# Mutating a minibinder against a DjlA-domain protein

A tyrosine near the target's C terminus is the landmark of this site, the place where the first and third helices of a 71-residue minibinder converge. The target is a co-chaperone DjlA N-terminal domain-containing protein from a Marinimicrobia bacterium.

Target sequence: MKSNNNSEIIAATKILLSISNVDGNIDKNERNIINVILHDFFEISIDNANKITTNALIEFNKYSDIYDDSKTLNKVFSYQDKIDFICCCFEVAISDKNLHYLENHFIKKIAYTLNIDSEDLINAKKEISSYLD

Starting binder: NEAQEESIAEAFSVLEEIEEIGEENQSDKLKRLARLLREYADKAKGASGPERVHDVIRIRLLLLAIARVRQ

A model of the two together, with the target as the first chain:
């Protein structure tokens, strides 16, 4: 039994929920996107992903310490895992809102705390944005 | 848009490469990723608007994961 996997998945979930909650509202579509991300990224069932997001939402507060959550991910993510995850953060940010300045600021703080190079962050944002047009 | 179409086209090209290997020569992880990639490629082909954008992002991340498994 690996308790470390739960800590990683919970930390990732809190970060994704924080991005979704930037405008004070987490709709069903954003929650479904987060569940799919957890399913694909961590290779867990959709049912398990939904339990984790539901539990995280129950304990969720507006002031989240993304530094602590990001340090948890730093321990176990490869650099490529960090880049893939930041792309997932952009995926959540673009779901049905055009809140580029608020979400972009939040994602830059996450990337900085994950020690992602500025050029790689810029490239990830450009790639995800290219699909919007 | 063109970036979406390029990602979708790449997904089908990679799926053809994996099919040429044969299932006996595919790891369980590669089989899982290919199944997901085909699912999202098919969805993206018929999707539009924001739904298509999410399908294409899923495709891109799966293509990167498949590349790592294949090396």
């Amino acid at each position: 039994m690996k308790s470390n996997n739960n800590s990683e998945i919970i930390a990732a979930t809190k970060i994704l929920l924080s991005i979704s909650n930037v405008d004070g509202n987490i709709d069903k579509n954003e929650r479904n996107i987060i569940n799919v991300i957890l399913h694909d990224f961590f290779e867990i069932s959709i049912d398990n992903a939904n339990k984790i997001t539901t539990n995280a939402l129950i304990e969720f507060n507006k002031y989240s310490d993304i530094y602590d959550d990001s340090k948890t991910l730093n321990k176990v993510f490869s650099y490529q895992d960090k880049i893939d995850f930041i792309c997932c953060c952009f995926e959540v940010a673009i779901s049905d809102k055009n809140l580029h300045y608020l979400e972009n600021h939040f994602i830059k703080k996450i990337a900085y705390t994950l020690n992602i190079d500025s050029e790689d962050l810029i490239n990830a944002k450009k790639e995800i944005s290219s699909y919007l047009d | 848009n063109e970036a979406q179409e390029e990602s979708i086209a790449e997904a089908f090209s990679v799926l053809e490469e994996i099919e040429e290997i044969g299932e006996e020569n595919q790891s369980d992880k590669l089989k899982r990723l290919a199944r997901l990639l085909r699912e999202y490629a098919d969805k993206a082909k018929g999707a539009s608007g924001p739904e298509r954008v999410h399908d294409v992002i899923r495709i891109r991340l799966l293509l990167l994961a498949i590349a790592r498994v294949r090396q």

That tyrosine, Y131, meets binder residues A3, Q4, S7, V53, V56 and I57, while binder N1 hydrogen bonds to its backbone. Much of the remaining site is acidic: target D40, E43, D84, E91 and E127 all form salt bridges with the binder.

All structures and binding effects described here are predicted rather than measured. Each candidate carries one mutation and is compared with the template, the best design up to that point.

## 1. L to K at position 36

Changing L to K at position 36 has a positive predicted effect. The leucine, on helix 2, only grazes target H39 and D40, whereas lysine hydrogen bonds to H39 and forms a salt bridge with D40. An amine probably suits this polar patch better than a hydrocarbon does.

Nearby contacts also rearrange. Binder Y40 gains a hydrogen bond to target D40, and binder R32 gives up its earlier contacts to replace binder K29 in a salt bridge with target E43. This candidate becomes the template.

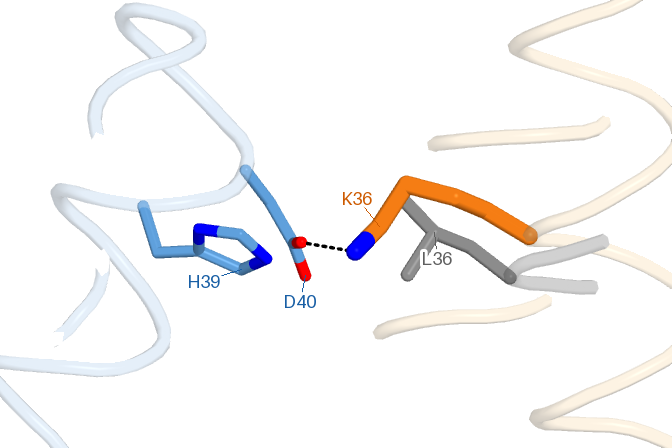
L to K at position 36, with the old side chain in gray, the new one in orange, and target H39 and D40 in blue. These views use one predicted model apiece and draw its polar contacts as dashes; some don't hold up in repeat predictions, and the text doesn't count them.

## 2. V to T at position 53

With V to T at position 53, the predicted effect is neutral. Threonine resembles valine in shape and keeps this helix 3 position against target Y131. It adds a hydrogen bond to the Y131 backbone, but binder N1 loses its own bond there, so gain and loss may cancel. The template keeps V53.

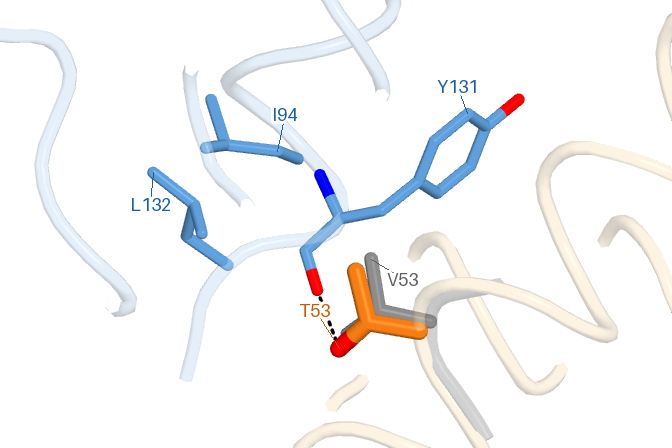
V to T at position 53, beside target I94, Y131 and L132.

## 3. Q to K at position 26

The candidate carrying Q to K at position 26 is about level with the template. Neither side chain makes lasting contact with the target from this loop, which suggests that extra positive charge does little without a partner in reach. The mutation is not kept.

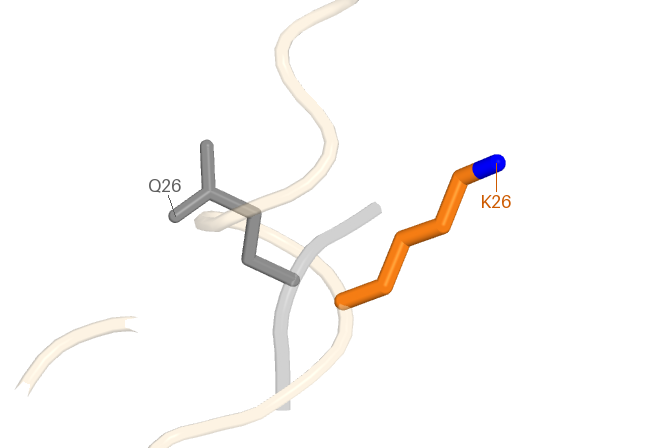
Q to K at position 26, with no target residue near enough to draw.

## 4. I to L at position 57

Mutating I to L at position 57 gives a candidate that is far inferior by the score. Both isomers sit on helix 3 against target E91, I128 and Y131, so the contacts do not explain the drop. The fit may depend on where the side chain branches. I57 stays.

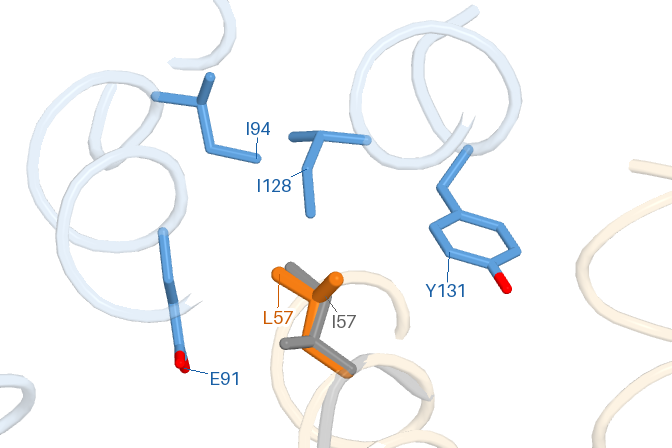
I to L at position 57, among target E91, I94, I128 and Y131.

## 5. R to Y at position 60

R to Y at position 60 is superior by the score. The arginine, on helix 3, lies along target E127 and forms a salt bridge with it. Tyrosine gives up the charge pair but rests against both E127 and target Y131, and its ring plausibly covers this surface better than a flexible chain.

Meanwhile, binder S7 loses its hydrogen bond to Y131, and binder N1 gains one to the backbone of target L132. Y60 joins K36 in the template.

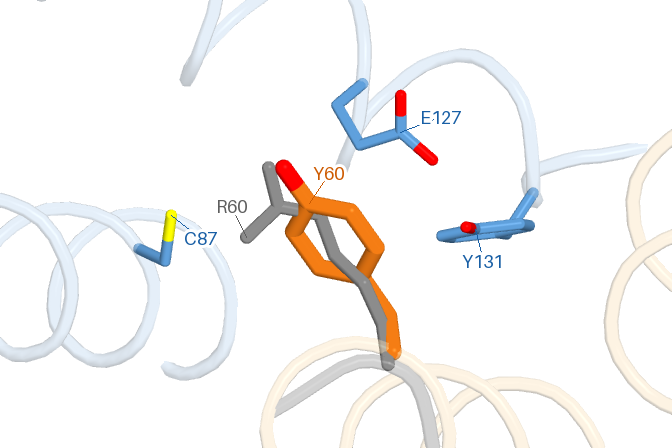
R to Y at position 60, with target C87, E127 and Y131.

## 6. L to Q at position 61

For L to Q at position 61, the predicted effect is strongly negative. In the template, this helix 3 leucine nestles against target D84 and C87. Glutamine trades that packing for a hydrogen bond to the D84 backbone, probably too little to repay the lost nonpolar contact and the cost of drawing an amide out of water. L61 is retained.

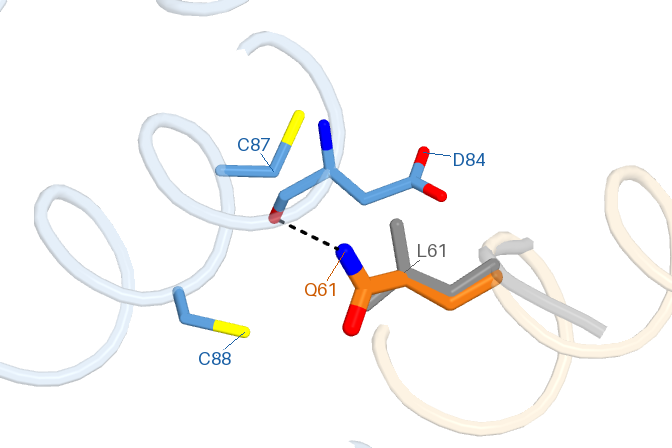
L to Q at position 61, near target D84, C87 and C88.

## 7. L to G at position 64

Changing L to G at position 64 makes little predicted difference. The leucine, further along helix 3, merely brushes target D84, and glycine has no stable contact. Binder R58 also loses its salt bridge to target D40. Leucine appears to contribute little here, but removing it brings no gain and the template stands.

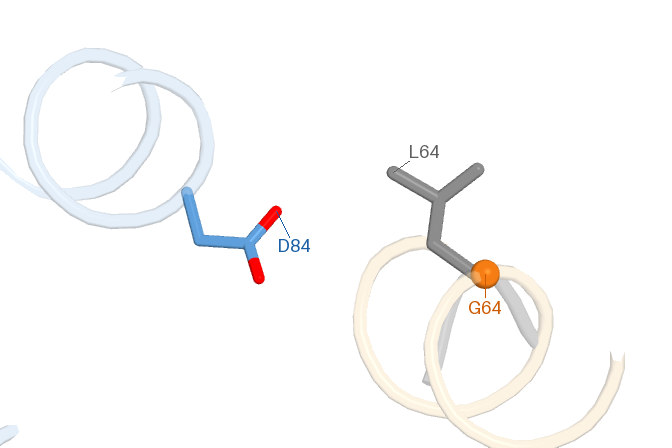
L to G at position 64, opposite target D84.

## 8. N to W at position 1

The predicted effect of N to W at position 1 is negative. The template's terminal asparagine hydrogen bonds to the backbone of target S130 and L132, while tryptophan makes only a main-chain hydrogen bond with target D133. A small polar residue seems better suited to the backbone of the target's tail.

The bridge from binder R58 to target D40 also disappears, though candidate 7 tolerates that loss. N1 remains.

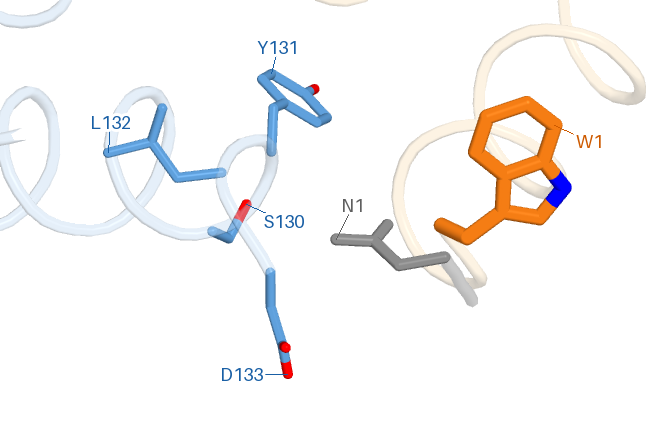
N to W at position 1, alongside target S130, Y131, L132 and D133.

## 9. R to W at position 68

R to W at position 68 is inferior by the score. Near the end of helix 3, arginine leans on target Q80 and forms a salt bridge with target D84. Tryptophan holds neither contact, and binder L61 loses its packing against D84. Bulk apparently cannot replace the charge pair, and the mutation is dropped.

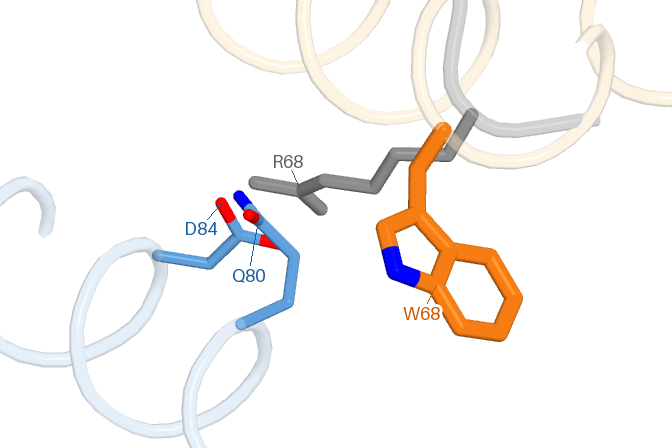
R to W at position 68, with target Q80 and D84.

## 10. R to F at position 68

Mutating R to F at position 68 has a negative predicted effect. Phenylalanine also fails to keep the contacts with target Q80 and D84. Since aromatic side chains of different sizes both fall short, the likely cause is the loss of arginine's charge and reach. The template keeps R68.

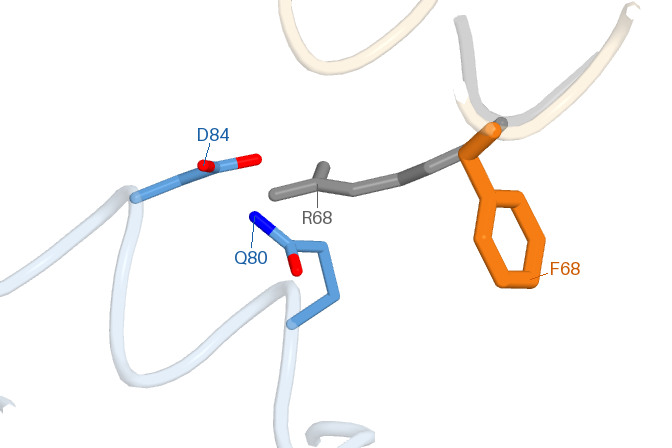
R to F at position 68, with target Q80 and D84.

## 11. L to R at position 64

With L to R at position 64, the candidate is superior by the score. Where leucine hardly reaches target D84, arginine forms a salt bridge with it, lies against target I83, and hydrogen bonds to both the side chain and backbone of target Q80. Its long stem and charged tip seem to put an underused position to work, even though binder Y60 loses its contact with target Y131. R64 is carried forward with K36 and Y60.

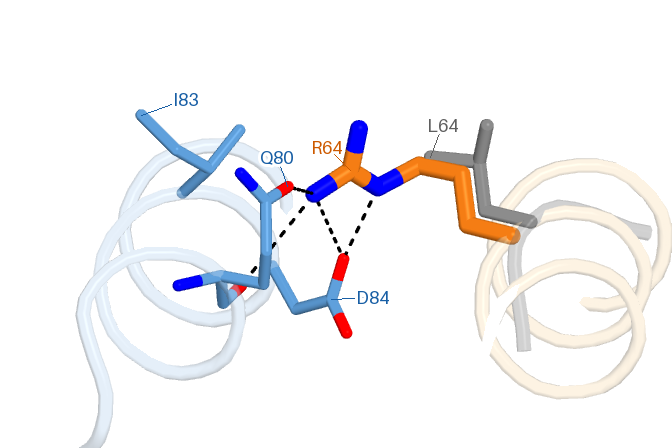
L to R at position 64, facing target Q80, I83 and D84.

## 12. Y to Q at position 60

For Y to Q at position 60, the predicted effect is negative. Tyrosine rests on target E127, whereas glutamine only skims E127 and Y131. Binder R64 gains a salt bridge to E127 but loses its hydrogen bonds to target Q80, and binder L61 comes away from target C87. The ring may therefore help position its neighbours as well as supply packing. Y60 stays.

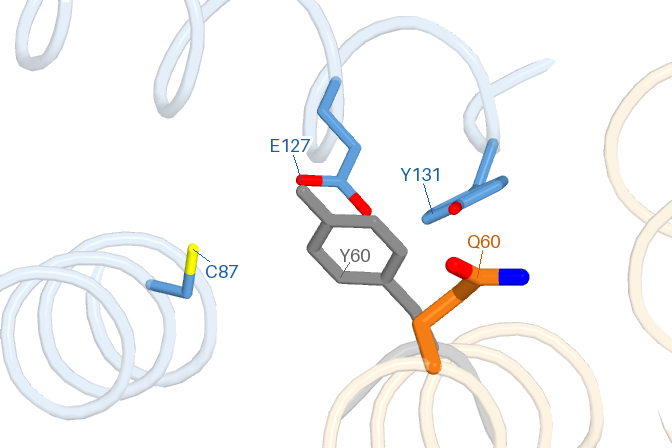
Y to Q at position 60, near target C87, E127 and Y131.

## 13. R to H at position 64

The candidate with R to H at position 64 is inferior by the score. Arginine's bonds and packing with target Q80, I83 and D84 give way to faint contact with Q80 and D84. Histidine is shorter and mostly uncharged at neutral pH, so, like leucine and glycine, it probably cannot engage this patch. R64 is retained.

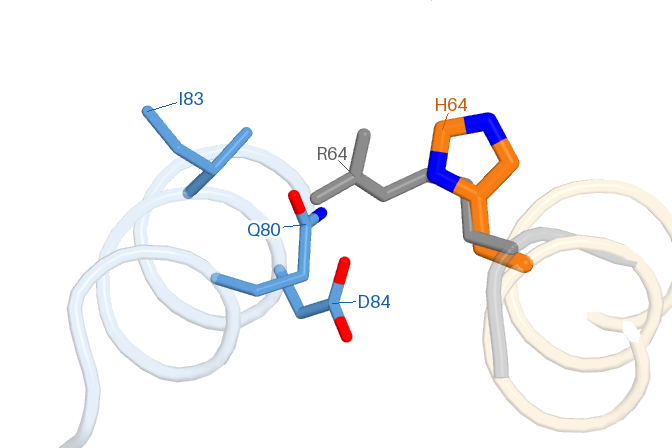
R to H at position 64, beside target Q80, I83 and D84.

## 14. V to P at position 56

V to P at position 56 has a negative predicted effect. Both residues touch target Y131 from helix 3. Binder S7, K29 and Y40 even gain contacts with target Y131, E43 and D40, respectively, although binder R64 loses its bond to the backbone of target Q80.

These exchanges do not clearly account for the result. Proline lacks the amide hydrogen that a helix uses for bonding, so local strain is a plausible cause. V56 remains.

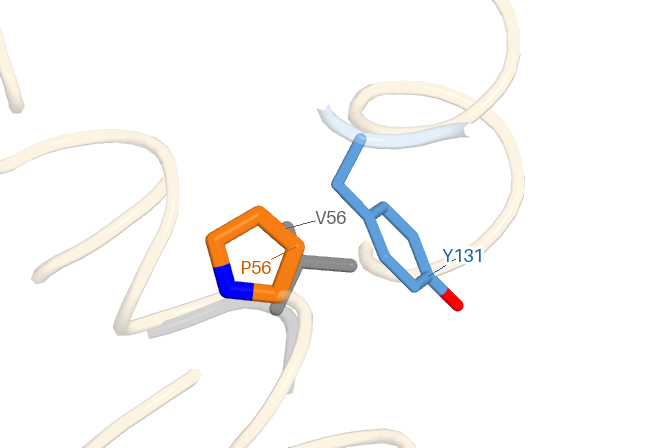
V to P at position 56, next to target Y131.

## 15. Q to E at position 4

Changing Q to E at position 4 leaves the prediction essentially unchanged. On helix 1, glutamate preserves the packing against target Y131 but not the hydrogen bond to its backbone. Binder S7 regains its bond to Y131, while binder R58 loses its bridge to target D40 and binder R64 its bond to the backbone of target Q80. Packing may matter more than hydrogen bonding at position 4. The template keeps Q4.

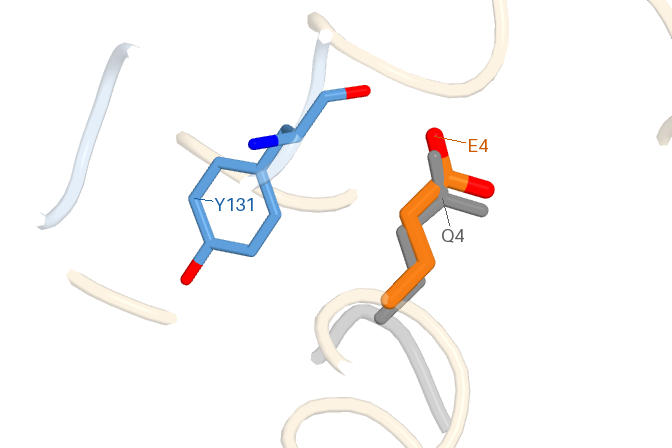
Q to E at position 4, with target Y131.

## 16. I to R at position 57

I to R at position 57 is far inferior by the score. The binder adopts a different pose, and position 57 leaves target E91, I128 and Y131. Arginine instead lies against target F41, hydrogen bonds to its backbone, and forms salt bridges with target D81 and D84.

Together with the leucine result, this suggests that the original site depends on isoleucine's shape, and that salt bridges elsewhere do not make up for leaving it. The mutation is discarded.

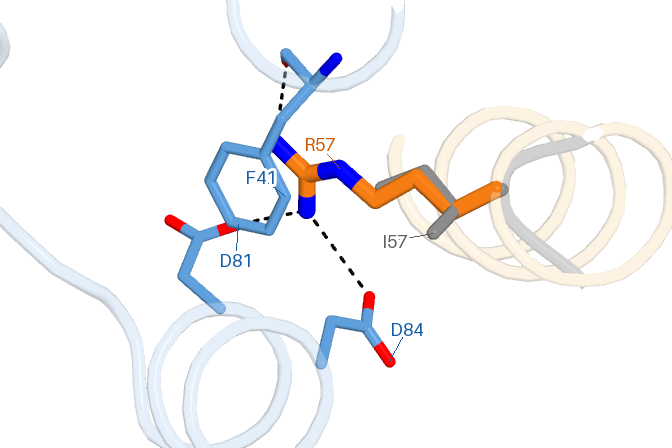
I to R at position 57, with the old binder overlaid on the new pose and target F41, D81 and D84 drawn.

## 17. Y to P at position 40

The predicted effect of Y to P at position 40 is strongly negative. The helix 2 tyrosine hydrogen bonds to target D40, whereas proline finds no lasting partner. The pose shifts, and binder N1, K36 and H54 lose contacts with target Y131, H39 and S95, respectively. Proline may distort the helix, but this candidate cannot separate that from the loss of the tyrosine. Y40 stays.

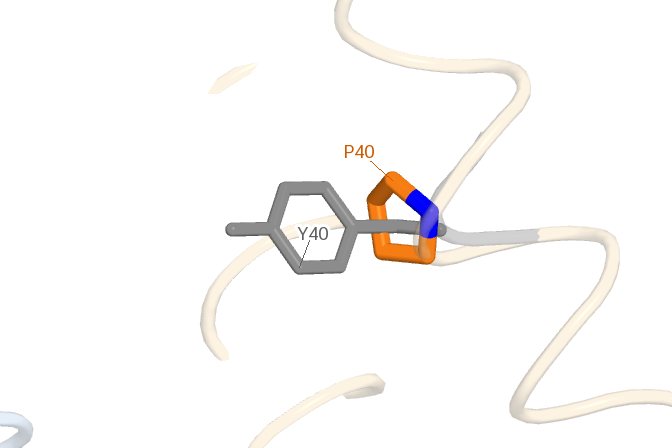
Y to P at position 40, with the old binder overlaid on the new pose and no target residue near enough to draw.

## The resulting design

The best design overall is candidate 11, which combines L to K at position 36, R to Y at position 60 and L to R at position 64. It is far superior to the starting binder by the score, and its interface is predicted with confidence.

Final binder: NEAQEESIAEAFSVLEEIEEIGEENQSDKLKRLARKLREYADKAKGASGPERVHDVIRIYLLLRAIARVRQ

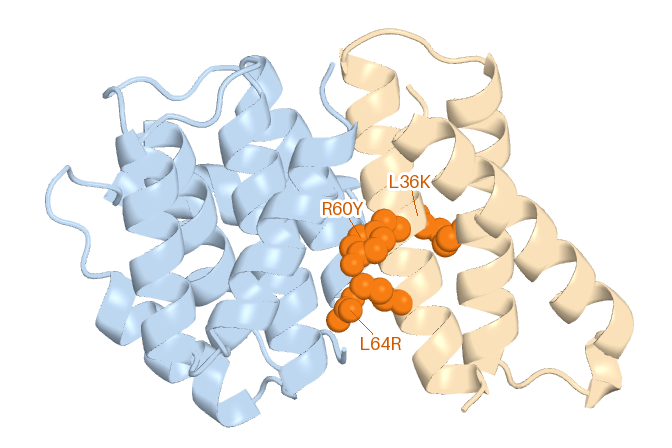
The whole final complex, with the target in pale blue, the binder in pale orange and the side chains that differ from the start as orange spheres.

## What this target wants from a binder

The predictions favor a closely fitted centre on binder helix 3. This means isoleucine at position 57 against target E91, I128 and Y131, leucine at 61 against target D84 and C87, and tyrosine at 60 over target E127. Binder A3, Q4, V53 and V56 complete the packing around Y131, and the small polar N1 holds the backbone of the target's tail.

Around that centre, they favor long, positively charged side chains within reach of the target's acids: binder K36 at target D40, supported by binder Y40, and binder R64 and R68 at target Q80 and D84. Binder R32, H54 and R58 also contact the target, though no candidate tests them. Charge alone is no guide, since lysine at the distant position 26 changes little and tyrosine outperforms a salt-bridging arginine at 60.

The predictions argue against reshaping or charging position 57, glutamine at 60 or 61, tryptophan at 1, rings in place of the arginines at 64 and 68, and proline within the interface helices.